# A minibinder against the Physalis mottle virus capsid protein

The binder covers an exposed β-strand of the Physalis mottle virus capsid protein. The strand is largely nonpolar, with a pair of arginines on one side and a helix and tyrosine-bearing loop on the other.

Target sequence: MDSSEVVKVKQASIPAPGSILSQPNTEQSPAIVLPFQFEATTFGTAETAAQVSLQTADPITKLTAPYRHAQIVECKAILTPTDLAVSNPLTVYLAWVPANSPATPTQILRVYGGQSFVLGGAISAAKTIEVPLNLDSVNRMLKDSVTYTDTPKLLAYSRAPTNPSKIPTASIQISGRIRLSKPMLIAN

Starting binder, 92 residues: GEDDEDLTEEEYLEELKKRIEENSDNEDYRKLGEIADELFKKLHEAGVISDNPNEVEFLNPKIIFELLDEVGSRDFHIVLQLYQDIYLEKRQ

All structures and outcomes here come from prediction, and no affinity is measured.

Binder residues Asn54, Val56 and Phe58 pair through their backbone with target Ala31 and Val33, while binder helices 3 and 4 cover the adjoining surface. Each round mutates the reference, the best design so far, and is judged against it. Mutations carry forward only when the variant becomes the reference.

## Round 1: Leu80→Phe

The predicted effect of Leu80→Phe is strongly negative. In the reference, this helix 4 leucine rests against target Ile32 and Leu34. With phenylalanine, the binder cannot be placed reliably, so there are no new contacts to read. A larger, rigid ring probably fits poorly between helix and strand.

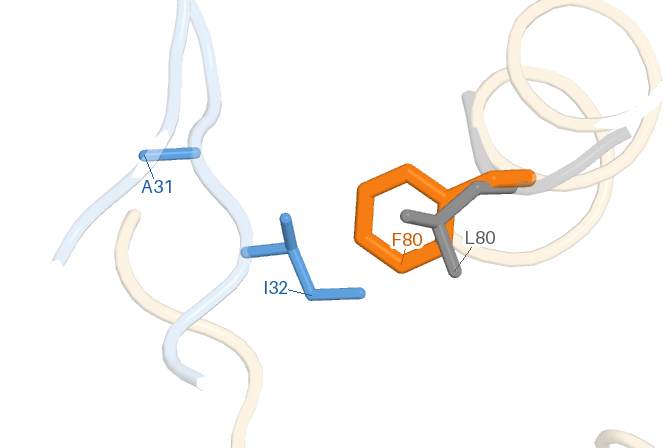
Leu80→Phe with the old binder overlaid on the new pose, showing the old side chain in gray, the new in orange, and target Ala31 and Ile32 in blue. The close-ups each come from a single predicted structure, whose polar contacts are dashed; the description keeps to bonds found in a majority of the models.

## Round 2: Phe76→Gln

Phe76→Gln, also in helix 4, has a large negative predicted effect. The phenylalanine only grazes target Leu34, yet its replacement leaves no dependable model of the complex. So light a contact explains little; the ring may instead support the binder's own packing.

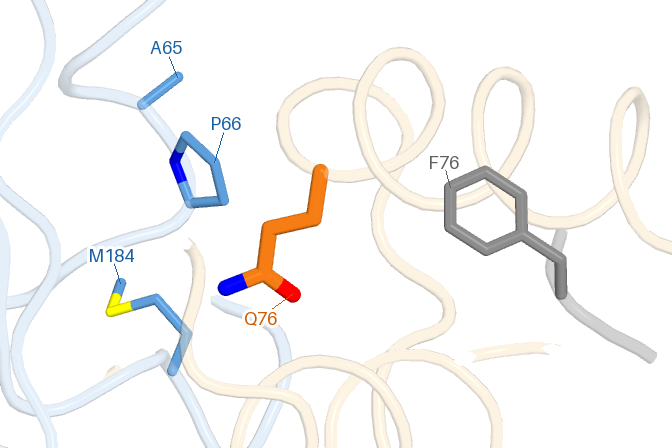
Phe76→Gln, with the old binder overlaid on the new pose, beside target Ala65, Pro66 and Met184.

## Round 3: Ile64→Trp

For Ile64→Trp in helix 3, the prediction is strongly negative. Isoleucine sits on target Pro35, whereas tryptophan meets target Ile32, Leu34 and Tyr67 in a shifted pose. The binder's N-terminus gains contacts, but its Pro61 leaves target Phe36 and Gln37, and its Glu55 stops packing against target Ala31. The bulky indole seems to lever the binder out of position.

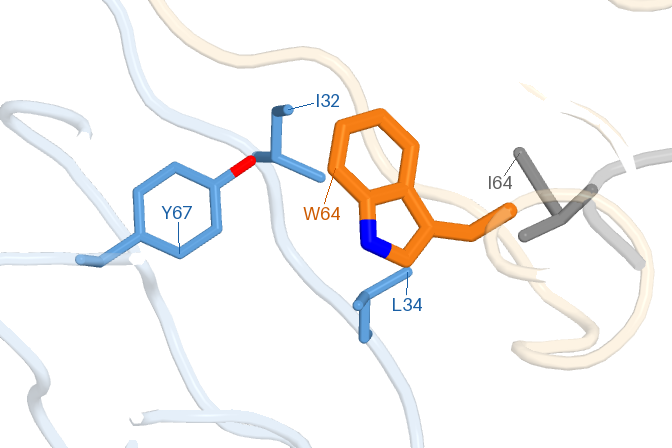
Ile64→Trp, with the old binder overlaid on the new pose, beside target Ile32, Leu34 and Tyr67.

## Round 4: Val56→Ile + Phe65→Gln

Together, Val56→Ile + Phe65→Gln have a neutral predicted effect. On the binder's strand, Ile56 keeps the backbone hydrogen bonds and adds packing against target Ile32. In helix 3, Gln65 merely brushes target Gln37 and Pro59, where phenylalanine covers target Phe36, Pro59 and Leu63. A gain may offset a loss, but neither mutation is tested alone.

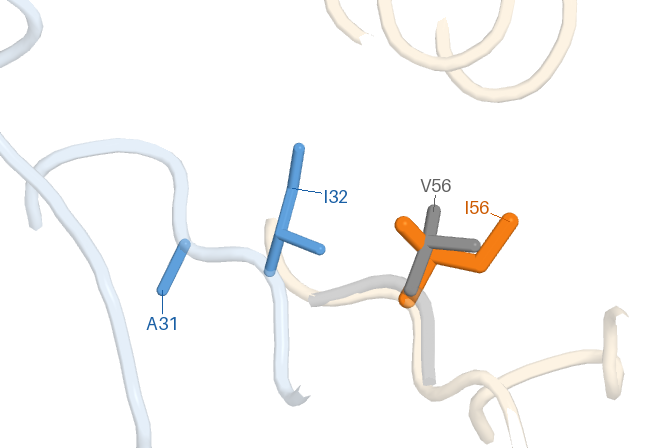
Val56→Ile beside target Ala31 and Ile32.

## Round 5: Glu57→Trp + Leu59→Ile

A large negative effect is predicted for Glu57→Trp + Leu59→Ile. Tryptophan on the binder's strand still lies against target Val33 and Arg177, but cannot form glutamate's salt bridge to that arginine. Binder Glu55 also loses its packing with target Ala31 and Val33. Loop position 59 skims target Pro35 either way. The lost charge pair is a plausible cause, though the two mutations cannot be separated.

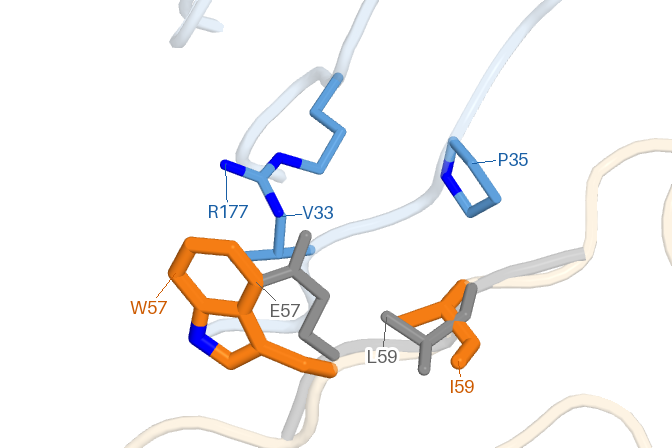
Glu57→Trp + Leu59→Ile with target Val33, Pro35 and Arg177.

## Round 6: Gln84→Ser

Gln84→Ser has a positive predicted effect, and this variant becomes the reference. The helix 4 glutamine hydrogen-bonds to the backbone of target Ala31 and touches target Ile32. Serine keeps only the Ile32 contact, while binder His77 gains a hydrogen bond to the backbone of target Leu63. A shorter side chain may let the helix settle more comfortably, outweighing the lost bond.

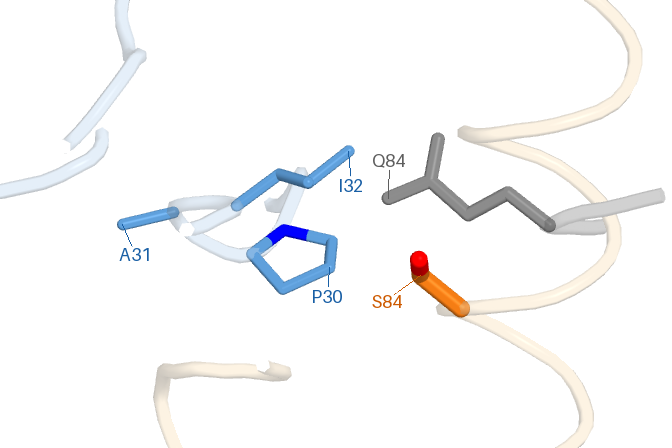
Gln84→Ser beside target Pro30, Ala31 and Ile32.

## Round 7: Pro61→Leu

With Pro61→Leu, the predicted effect is strongly negative. This helix 3 proline nestles against target Pro35, Phe36 and Gln37, and the leucine variant yields no trustworthy placement. Proline's compact ring and constrained backbone probably provide a shape that hydrophobicity alone cannot replace.

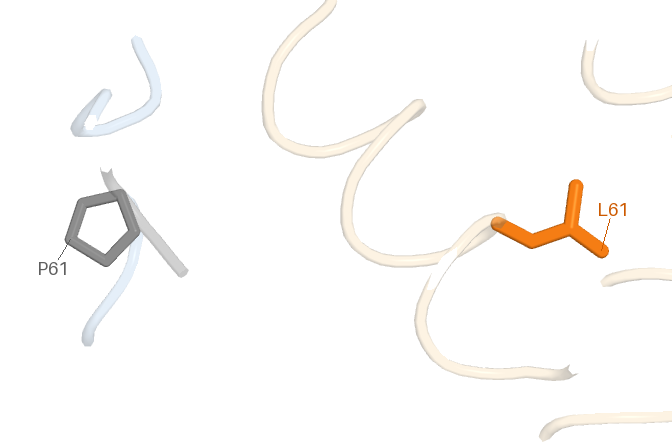
Pro61→Leu, with the old binder overlaid on the new pose.

## Round 8: Gly33→Ala + Phe65→Met

The prediction for Gly33→Ala + Phe65→Met is slightly positive, and both mutations enter the reference. Flexible, nonpolar methionine retains target Phe36 and Leu63 and trades target Pro59 for Gln37. Binder Leu68 and Phe76 gain packing against target Lys62 and Leu34, respectively. Losses include the salt bridge from binder Asp69 to target Lys62 and the hydrogen bond from binder His77 to target Tyr67.

Binder position 33 makes no consistent target contact before or after, though alanine could stabilize helix 2. Either mutation may account for the small gain.

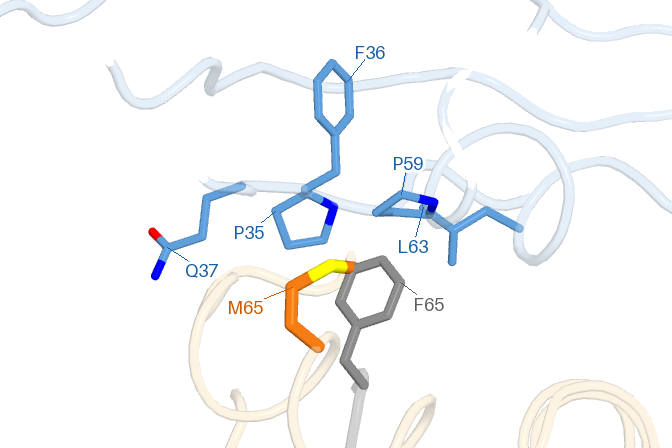
Phe65→Met among target Pro35, Phe36, Gln37, Pro59 and Leu63.

## Round 9: Ile78→Lys

Ile78→Lys is predicted to be neutral, so the reference stands. The helix 4 isoleucine has no persistent target partner in the reference. Lysine reaches the target's C-terminus, touching Ile186 and Asn188 and hydrogen-bonding to the Ala187 backbone. Contacts with a presumably mobile tail may be worth little.

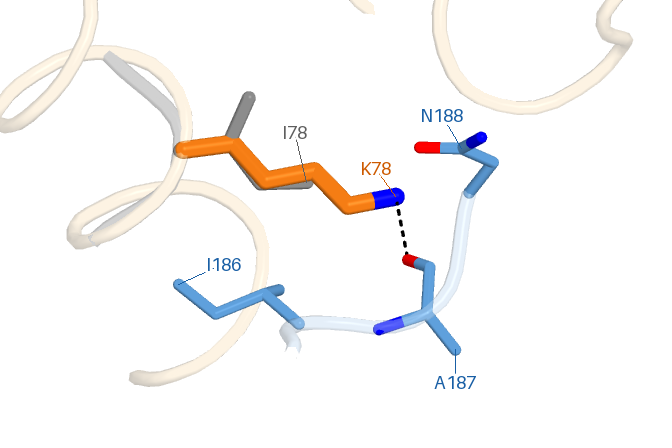
Ile78→Lys with target Ile186, Ala187 and Asn188.

## Round 10: Thr8→Ser

The predicted effect of Thr8→Ser is negligible. Neither side chain at this loop position engages the target consistently. Contacts appear elsewhere, with target Ile20 and Leu21, but have no evident link to the missing methyl group.

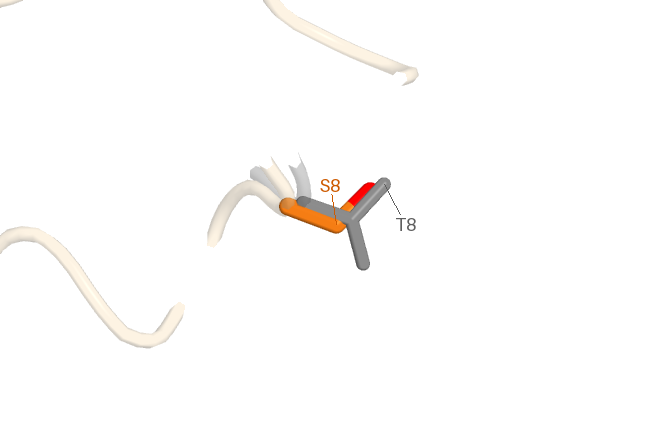
Thr8→Ser, with the old binder overlaid on the new pose and no target residue near enough to draw.

## Round 11: Ile64→Trp

On the updated reference, Ile64→Trp again has a strongly negative predicted effect. This time tryptophan keeps isoleucine's contact with target Pro35 and adds target Leu34. However, binder Met65 loses target Phe36, and binder Glu55 loses its packing with target Ala31 and Val33. Disruption in both backgrounds suggests too little room for an indole.

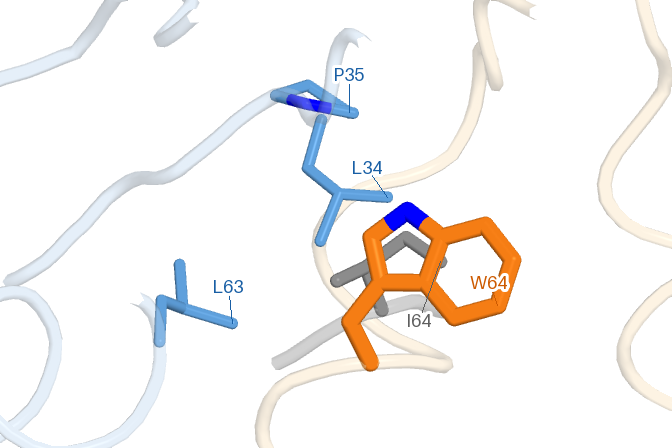
Ile64→Trp beside target Leu34, Pro35 and Leu63.

## Round 12: Val56→Ile + His77→Phe

Val56→Ile + His77→Phe leave the prediction essentially unchanged. Binder Ile56 again adds contact with target Ile32. In helix 4, histidine hydrogen-bonds to the backbone of target Lys62 and Leu63, which phenylalanine's ring cannot do. That ring stays against target Pro66 and Tyr67 and also meets target Ile14, Pro15, Ala16 and Pro183. Nonpolar packing may compensate for the lost bonds, although each mutation's share is unknown.

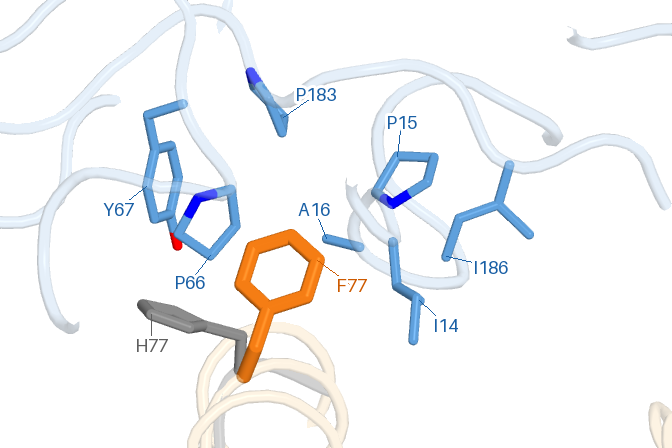
His77→Phe, with the old binder overlaid on the new pose, among target Ile14, Pro15, Ala16, Pro66, Tyr67, Pro183 and Ile186.

## Round 13: Tyr12→Gln

A slightly positive predicted effect brings Tyr12→Gln into the reference. This helix 1 position has no lasting target contact with either residue. Binder Ile78 regains packing against target Ile186, but the contacts do not clearly explain the gain.

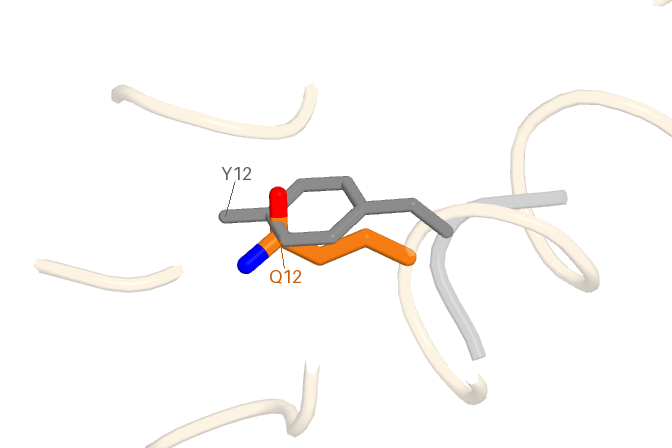
Tyr12→Gln, with no target residue near enough to draw.

## Round 14: Asn52→Asp

For Asn52→Asp, the predicted effect is neutral. Asparagine, in the loop before the binder's strand, has no regular target partner, and aspartate only just reaches target Asn25. Elsewhere, packing is gained at target Pro30 and Ile32 and lost at target Arg177. The new charge seems too peripheral to matter.

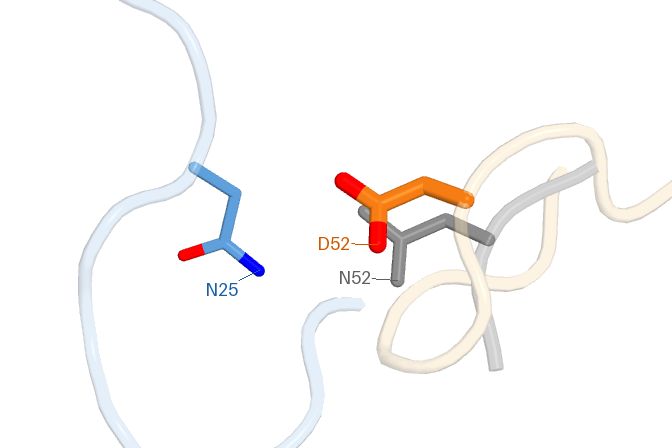
Asn52→Asp near target Asn25.

## Round 15: Ser84→Met

Ser84→Met has a negative predicted effect, so serine stays. Both side chains touch target Ile32. Despite some new contacts elsewhere, binder Glu57 and Ile78 lose packing against target Arg177 and Ile186, respectively. With glutamine and methionine both ranking below serine, small size appears to matter here.

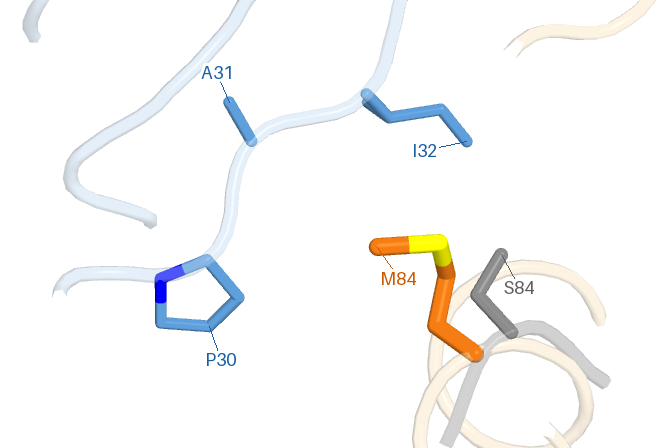
Ser84→Met beside target Pro30, Ala31 and Ile32.

## The resulting design

The best design is the reference from round 13, carrying Tyr12→Gln + Gly33→Ala + Phe65→Met + Gln84→Ser. Their combined predicted effect relative to the start is strongly positive, and the interface is modelled with confidence.

Final sequence: GEDDEDLTEEEQLEELKKRIEENSDNEDYRKLAEIADELFKKLHEAGVISDNPNEVEFLNPKIIMELLDEVGSRDFHIVLQLYSDIYLEKRQ

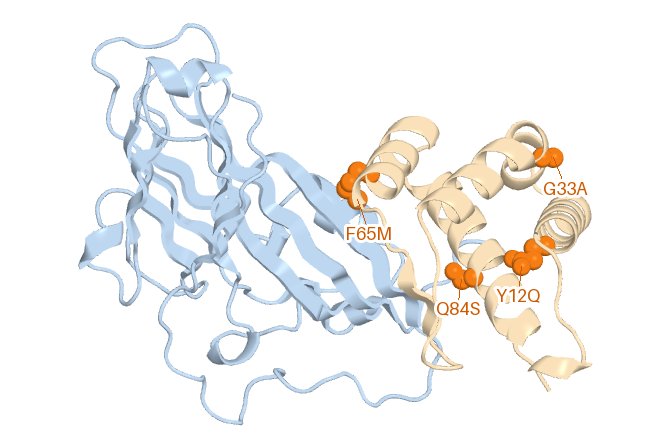
The whole final complex, with the target in pale blue, the binder in pale orange, and side chains that differ from the start as orange spheres.

## What this target wants from a binder

The predictions favor a binder whose residues 54 to 58 pair with the backbone of target Ala31 and Val33, with glutamates at 55 and 57 facing target Arg179 and Arg177.

Beside that pairing, they favor closely fitted nonpolar side chains: binder Phe58 and Leu80 over target Ile32 and Leu34, binder Phe76 next to target Leu34, and binder Pro61 and Ile64 on target Pro35. Methionine or phenylalanine at binder position 65 covers target Phe36 and Leu63. A ring at binder position 77 suits target Pro66 and Tyr67, and small serine is preferred at binder position 84.

The predictions disfavor extra bulk at binder positions 64, 80 and 84, leucine at 61, glutamine at 76 and, less certainly, tryptophan at 57. Added contacts with the target's terminal regions bring no dependable predicted gain, so the fit around the central strand comes first.